Designing a minibinder against the N-terminal domain of RsbRD

How can a small protein cover exposed hydrophobic side chains when charged groups lie right beside them? Burying nonpolar surface is generally favorable, but stripping water from a charge is costly unless it gains a partner. This site on the bacterial RsbT co-antagonist protein RsbRD N-terminal domain-containing protein poses that problem, with leucine, isoleucine and valine set among arginines and glutamates.

The target sequence: MELPIYEVLQRNEQHILAEWRSKVFSQVPHVSLSGSTSKSQFTDPISYNIEKDTAVIFKWLIKNADDKDLAEALEEICRLRAVQNSKPSEALGFIWALKQVIHQLLANQKIISSNADGLIDVDERIDEIARQSFDFYCACRAQIYELTVNEIKRMYGRDAG

The starting minibinder, 83 residues long: MLDKKKFKIRVLSNPDSTPEEVEEARKQFEEYLDRSIEELEKERGGKELTDEELRRAIVKAQQAFLLDMPPGGHLYLFMVELE

Computed backbone of the complex, before any changes:
Amino acid sequence: MELPIYEVLQRNEQHILAEWRSKVFSQVPHVSLSGSTSKSQFTDPISYNIEKDTAVIFKWLIKNADDKDLAEALEEICRLRAVQNSKPSEALGFIWALKQVIHQLLANQKIISSNADGLIDVDERIDEIARQSFDFYCACRAQIYELTVNEIKRMYGRDAG
Amino acid sequence: MLDKKKFKIRVLSNPDSTPEEVEEARKQFEEYLDRSIEELEKERGGKELTDEELRRAIVKAQQAFLLDMPPGGHLYLFMVELE
Repeated sequence: MELPIYEVLQRNEQHILAEWRSKVFSQVPHVSLSGSTSKSQFTDPISYNIEKDTAVIFKWLIKNADDKDLAEALEEICRLRAVQNSKPSEALGFIWALKQVIHQLLANQKIISSNADGLIDVDERIDEIARQSFDFYCACRAQIYELTVNEIKRMYGRDAG
Repeated sequence: MLDKKKFKIRVLSNPDSTPEEVEEARKQFEEYLDRSIEELEKERGGKELTDEELRRAIVKAQQAFLLDMPPGGHLYLFMVELE
């Protein structure tokens, strides 16, 4: 049985996604030509995948996607941010942006007090997004460290020996 | 079709990856690089890319590979030099 708040979020999906993506694209360094409207994963991979992943994450938030879909989307974003060498707080900024957009929408519609239990439930799902993202980000940073250390050992270990 | 003499590609990989897995990752990246070059050439009317445009294609191929990696797989990074 779905809480009424999820119907509100679903009706506002395109507005929430537009506002959220605007904030995410302001945070993520990417190289995109102004005429790059192709949406190809090869000509504008960051924009292509962020649009795909934000849609999946939002669908999961409103209970319209599987847990595997969420995990895949979060792993892709967090891997990108880890390779971009972002600080953890900056790398996870897309989650705080989502929360801001949702809470502002609900405040503007003056439905927060009548949906307190629903907002708690939504915030718990956002917290789950944050927990998985933190784990994916940290796992990817660990792999990058291993690759970097191994490359340094390859460059200097033979010469030092 | 990628001219390997123009690009020197080094694959950084986890020590647990087999040589076969590393070579498969290299082939997959080369396919992405070919696709990035082809699509950028089409956007520019089929003209040969400058070195700066080729460097941009390399970056986009690295991003495309990274964002298309299977869930839970080993991380591969590619250091690419133009000759």

All structures and binding changes here are computed by a model, not measured. At the start, the binder's helix 1 lies against target Phe42, its helix 2 reaches from target Pro45 to Val83, and its two strands meet the target helix bearing Leu147 and Glu151. Each step edits the working design, the best one so far, and is compared with it.

1. What does E39K/E43K/L67A, spread over both helices, do to the starting design? Predicted binding is much weaker. Beforehand, binder Glu39 hydrogen-bonds to target Ser40, binder Glu43 grazes the surface, and binder Leu67 rests against target Pro45, Asn49 and Glu76. The edited binder cannot be placed reliably, so there are no new contacts to show whether the charge reversals, the smaller side chain or their combination causes the loss.

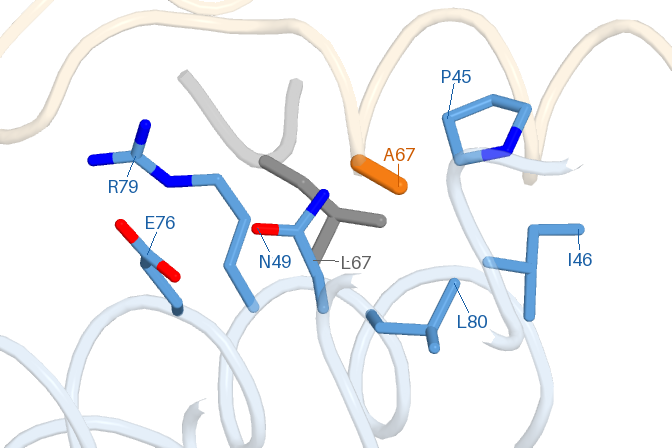
L67A beside target Pro45, Asn49 and Glu76, with the old side chain gray, the new one orange and target residues blue. Each close-up shows one of several predicted models, with close polar atoms joined by dashes; a bond that most other predictions lack is treated as absent in the text.

2. What if the same lysines accompany a different helix 2 edit, in E39K/E43K/D68L? The modelled interaction gets weaker. Binder Leu68 meets target Gln41, Phe42 and Pro45, where aspartate only brushed Gln41. However, Lys39 lacks the hydrogen bond to target Ser40, the binder shifts, and its Tyr32, Arg35 and Ser36 lose their contacts with target Phe42. These losses may outweigh the new packing, though no edit is isolated.

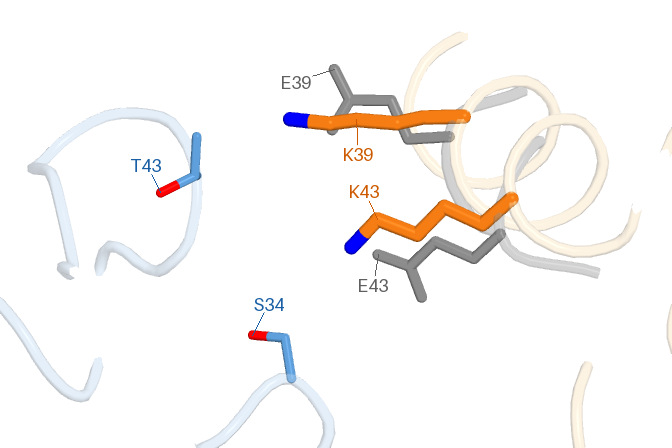
E39K/E43K near target Ser34 and Thr43, with the old binder superimposed on the new pose.

3. How does V59L/Q63M/L67A, all in helix 2, fare? Predicted binding is stronger, and this becomes the working design. Binder Leu59 reaches target Pro29 and Gln84, where valine had no lasting contact. Binder Gln63 lay against target Pro45 and Ile46, whereas methionine spans Pro29, Ile46, Leu80 and Gln84. Binder Ala67 gives up target Glu76 but gains a backbone hydrogen bond to Asn49. The pose shifts, moving binder Tyr32 from target Phe42 to Pro45. Better filling of a largely nonpolar patch is a plausible reason, with the credit belonging to the set.

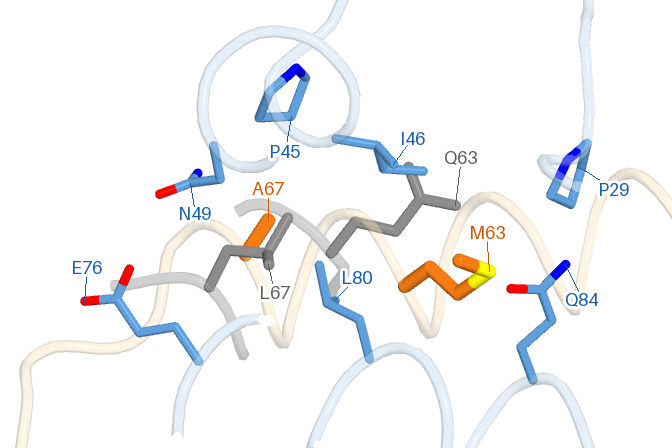
Q63M/L67A among target Pro29, Pro45, Ile46, Asn49, Leu80 and Gln84.

4. What follows from M1S, at the binder's N-terminus? The edit is predicted to be neutral and is not kept. Neither methionine nor serine stays in contact with the target, so the change in size and polarity presumably goes unfelt at the interface.

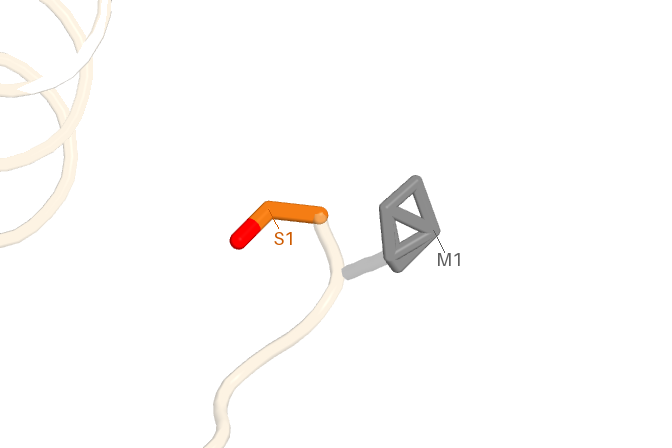
M1S, with the old binder overlaid on the new pose and no target residue close enough to draw.

5. What is the effect of R10G in strand 1? The predicted effect is negative. Binder Arg10 lies along target Glu151 and forms a salt bridge with it, and glycine loses both interactions. The missing charge pair is the likely cause, although glycine's flexibility may also loosen the strand.

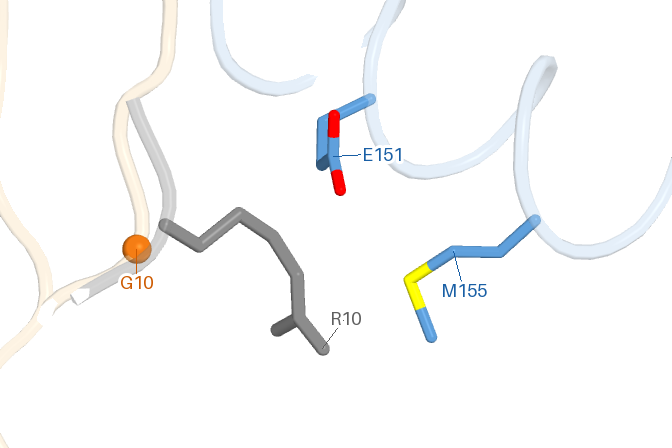
R10G beside target Glu151 and Met155.

6. How does L77I, an exchange of isomers in strand 2, compare? Predicted binding is about the same, and leucine stays. Binder Leu77 touches target Ile144 and Leu147, while isoleucine keeps only Ile144. This position's contact with target Leu147 seems dispensable, perhaps because binder Leu12 and Leu75 also cover that residue.

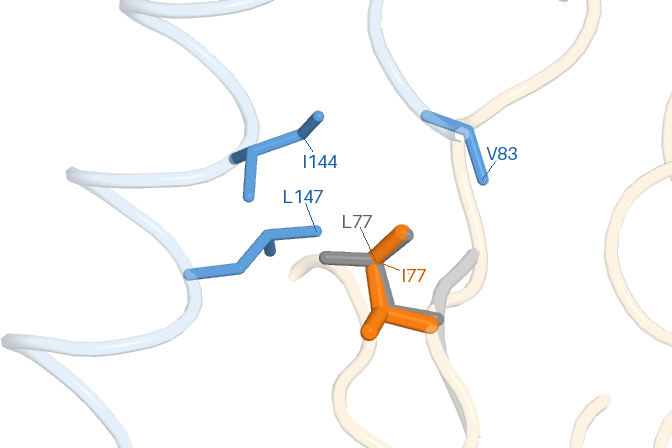
L77I near target Val83, Ile144 and Leu147.

7. What happens with L12K in strand 1? The modelled interaction gets much weaker. Lysine touches target Leu147 and Glu151, as leucine did, but gains no salt bridge. The pose shifts, and binder Arg10, Tyr32 and Ala64 lose packing despite new contacts elsewhere. A nearby glutamate does not guarantee a home for a positive charge, and this spot probably favors a nonpolar cover for target Leu147.

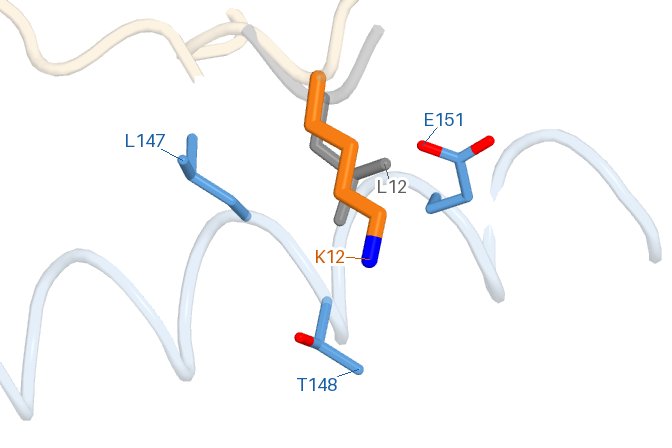
L12K against target Leu147, Thr148 and Glu151.

8. Where does Q62F in helix 2 lead? It is predicted to be strongly deleterious. Both glutamine and phenylalanine lie against target Val83, and binder Ala64 and Leu75 even gain packing, so the contacts do not explain the result. A rigid ring may fit poorly where a flexible polar chain sat, but that is conjecture.

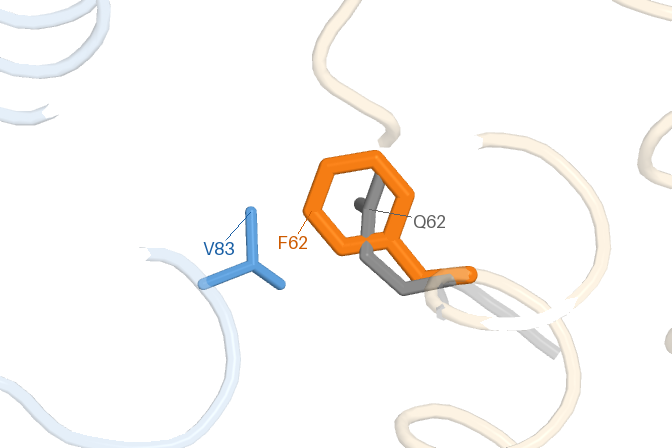
Q62F next to target Val83.

9. How does the design respond to L66R, a turn further along helix 2? Predicted binding is weaker. Binder Leu66 rests on target Val83. Arginine keeps that contact and also reaches target Arg79, bringing two positive charges close together. Their repulsion probably costs more than the added packing returns.

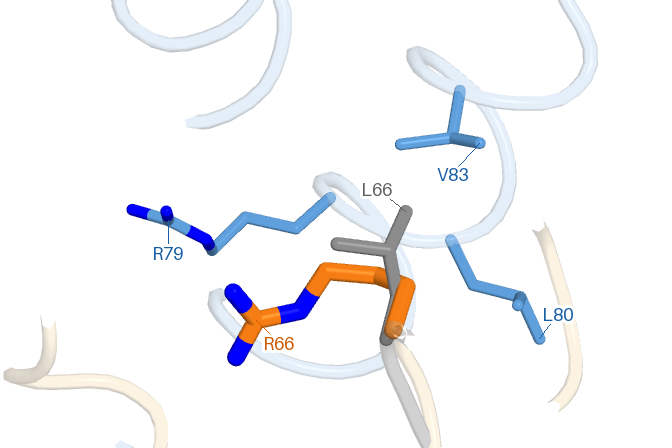
L66R facing target Arg79, Leu80 and Val83.

10. What comes of L40I/L66F/L77F, which replaces leucines in both helices and strand 2? Together the edits are predicted to be deleterious. Binder position 40 has no lasting target contact in either form. Binder Phe66 adds target Arg79 to the existing Val83 contact, while binder Phe77 keeps target Ile144 and loses Leu147. That same loss was tolerated in step 6, which hints that aromatic bulk is the trouble, but no single edit can be blamed.

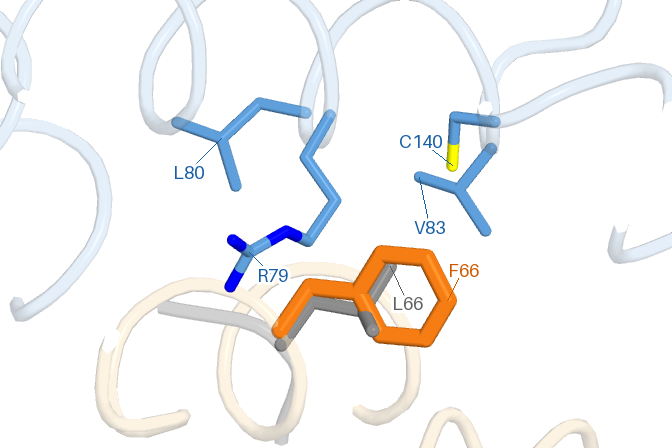
L66F among target Arg79, Leu80, Val83 and Cys140.

11. What about L12Y/P15N/E43W, in strand 1, a loop and helix 1? The predicted effect is strongly negative. Binder Tyr12 keeps target Glu151 but trades Leu147 for Thr148. Binder position 15 remains out of steady contact, and Trp43 loses glutamate's faint touch on target Ser32 and Leu33. The lost leucine pairing is the most visible suspect, though the other edits could affect the binder's own fold.

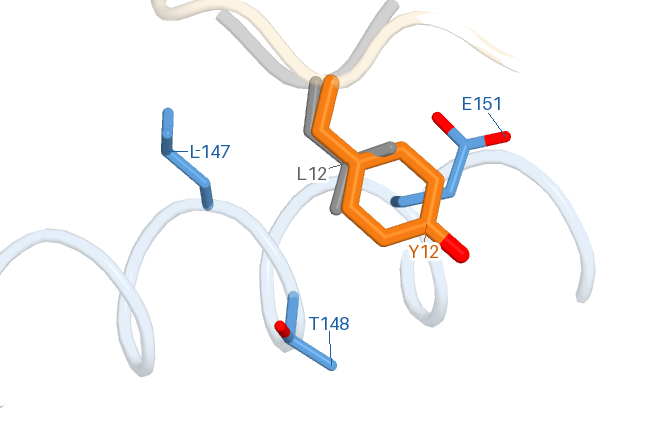
L12Y beside target Leu147, Thr148 and Glu151.

12. What does L75D do in the loop before strand 2? Predicted binding is far weaker. Binder Leu75 sits against target Gln143 and Leu147, and with aspartate there the model finds no trustworthy arrangement of the complex. A likely reason is that a short, charged side chain both forfeits hydrophobic packing and resists burial.

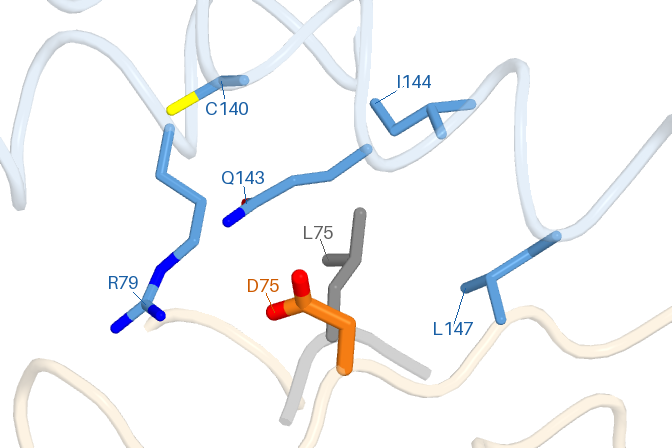
L75D near target Arg79, Gln143, Ile144 and Leu147.

13. And what does aspartate do in helix 2, as A64D? The modelled interaction is essentially unchanged, so alanine remains. Binder Ala64 touches target Ile46. Aspartate keeps that contact and adds target Pro45, but also approaches the like charge of target Asp44. Extra packing, here and at binder Lys60 and Asp68, may offset the repulsion.

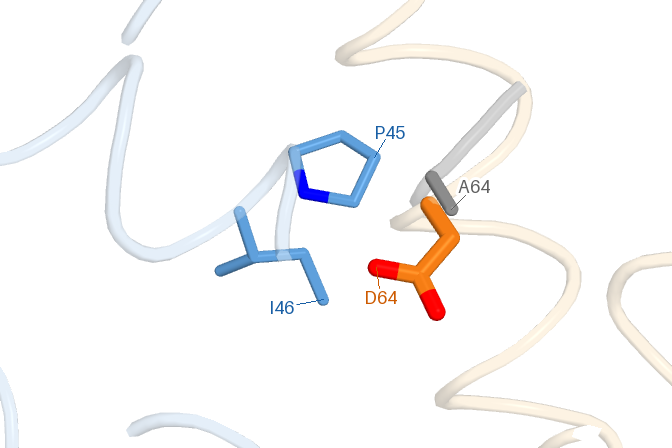
A64D against target Pro45 and Ile46.

14. How does L66V in helix 2 fare? The modelled interaction gets stronger, and the edit joins the working design. Leucine had steady contact only with target Val83, whereas the smaller valine meets Arg79, Leu80 and Val83. Binder Met69 also settles against target Arg79, though binder Arg10 now approaches the positive target Arg158. A compact, uncharged side chain may let the helix sit closer, which would also fit the results with arginine and phenylalanine here.

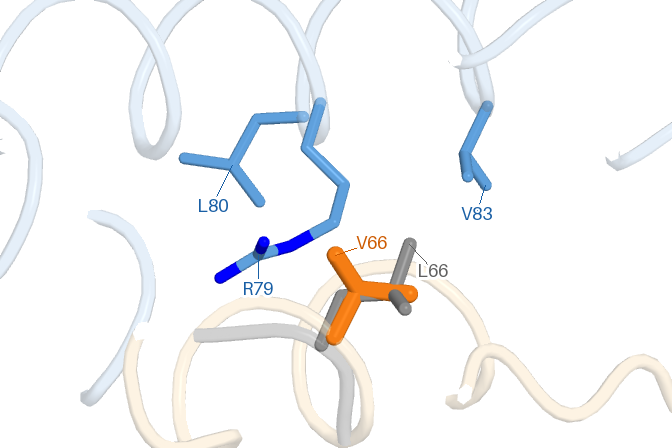
L66V facing target Arg79, Leu80 and Val83.

15. What results from D68N, which removes a charge from helix 2? It is predicted to be neutral and is not carried forward. Binder Asp68 only skims target Gln41, and asparagine adds equally faint contacts with Pro45 and Asn49. Binder Arg10 moves away from target Arg158, while binder Ala64 loses target Ile46. These changes may cancel, or each may matter little.

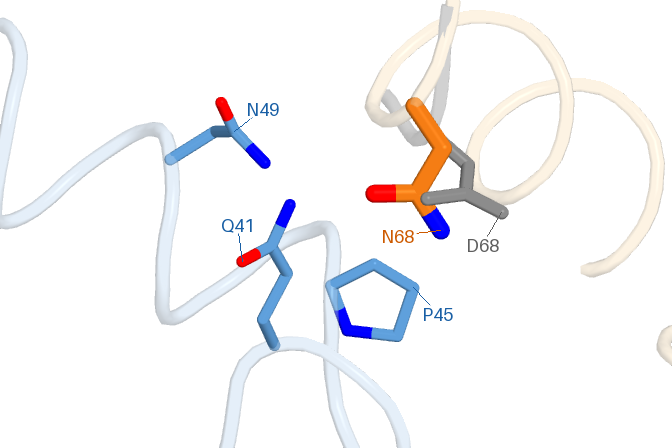
D68N near target Gln41, Pro45 and Asn49.

16. How does E39D, a shortening in helix 1, affect the design? Predicted binding holds level, and glutamate stays. Although binder Glu39 hydrogen-bonded to the target in the starting pose, it has no persistent contact in the working design, and neither does aspartate. A position's role can change as the pose does.

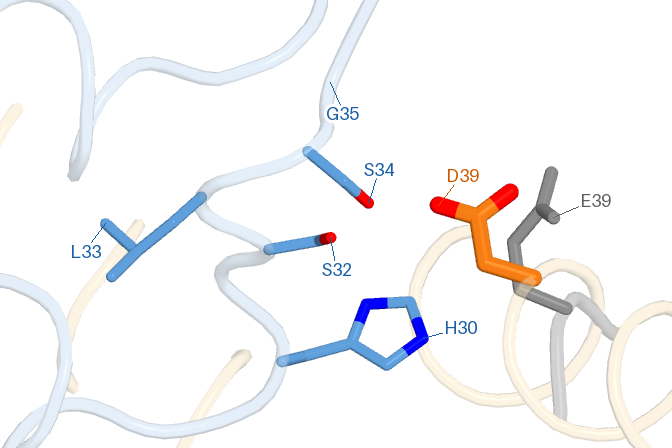
E39D beside the target stretch from His30 to Gly35.

17. What does a broader change to helix 1, Y32V/S36Y/E39T, bring? The predicted effect is negligible, and the working design stands. Binder Val32 loses tyrosine's contact with target Pro45, while binder Tyr36 and Thr39 newly reach target Val31 and Leu33, respectively. Binder Arg35 and Lys60 lose their hydrogen bonds to the backbone of target Phe42 and His30. One set of contacts seems to replace another of similar worth.

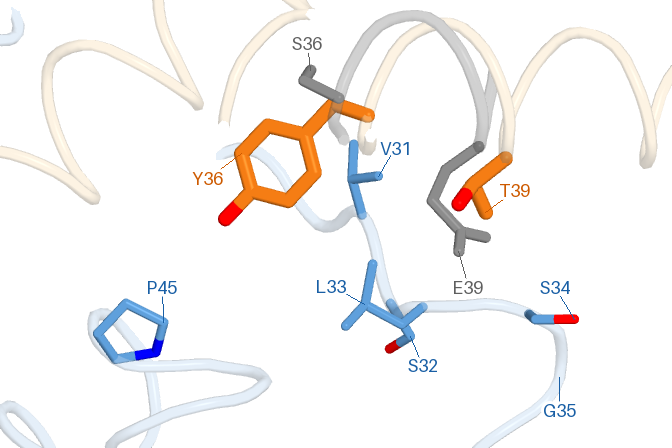
S36Y/E39T near target Val31, Ser32, Leu33 and Pro45.

18. What happens with L12W/A67G/D68T, in strand 1 and helix 2? Predicted binding is weaker. Binder Trp12 trades target Leu147 for Thr148, as tyrosine did. Binder Gly67 loses alanine's packing with target Pro45, Ile46 and Asn49, along with the hydrogen bond, and only grazes Glu76, Arg79 and Leu80. In the shifted pose, binder Thr68 meets target Glu76, where aspartate brushed Gln41. Either loss of packing could contribute, as could glycine's tendency to destabilize helices.

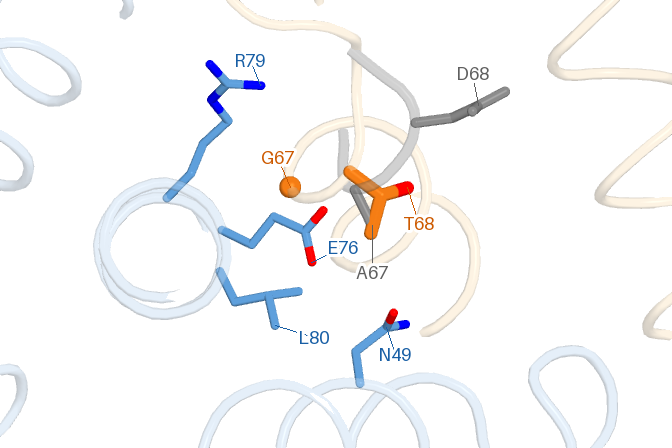
A67G/D68T near target Asn49, Glu76, Arg79 and Leu80, with the old binder superimposed on the new pose.

The best design overall comes from step 14 and carries V59L/Q63M/L66V/L67A. Its predicted binding is much stronger than that of the starting design, and its interface is modelled with confidence.

Its sequence: MLDKKKFKIRVLSNPDSTPEEVEEARKQFEEYLDRSIEELEKERGGKELTDEELRRAILKAQMAFVADMPPGGHLYLFMVELE

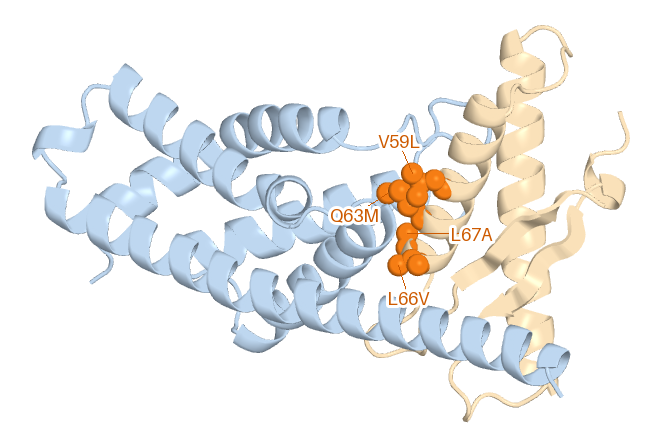
The whole final complex, with the target pale blue, the binder pale orange and side chains that differ from the start as orange spheres.

What, then, does this target want from a binder? The predictions favor a helix 2 face of nonpolar side chains sized to their places. Binder Leu59 meets target Gln84, the long, flexible Met63 reaches among target Val28, Pro29, Ile46 and Leu80, and the small Ala67 sits with its backbone bonded to target Asn49. Those three are supported as a group, while the compact Val66, against target Arg79, Leu80 and Val83, is supported on its own.

Over target Ile144 and Leu147, the predictions favor aliphatic side chains: leucine at binder positions 12 and 75, and leucine or isoleucine at 77. Next to them, binder Arg10 supplies a positive partner for target Glu151. The binder's N-terminus, position 64 and parts of helix 1 appear more tolerant.

The predictions argue against removing binder Arg10, placing charge at positions 12, 66 or 75, or putting phenylalanine at 62. Less certainly, because the edits came in combination, they disfavor aromatic rings at 12, 66 and 77 and glycine at 67. At this site, a close fit appears to count for more than hydrophobic bulk.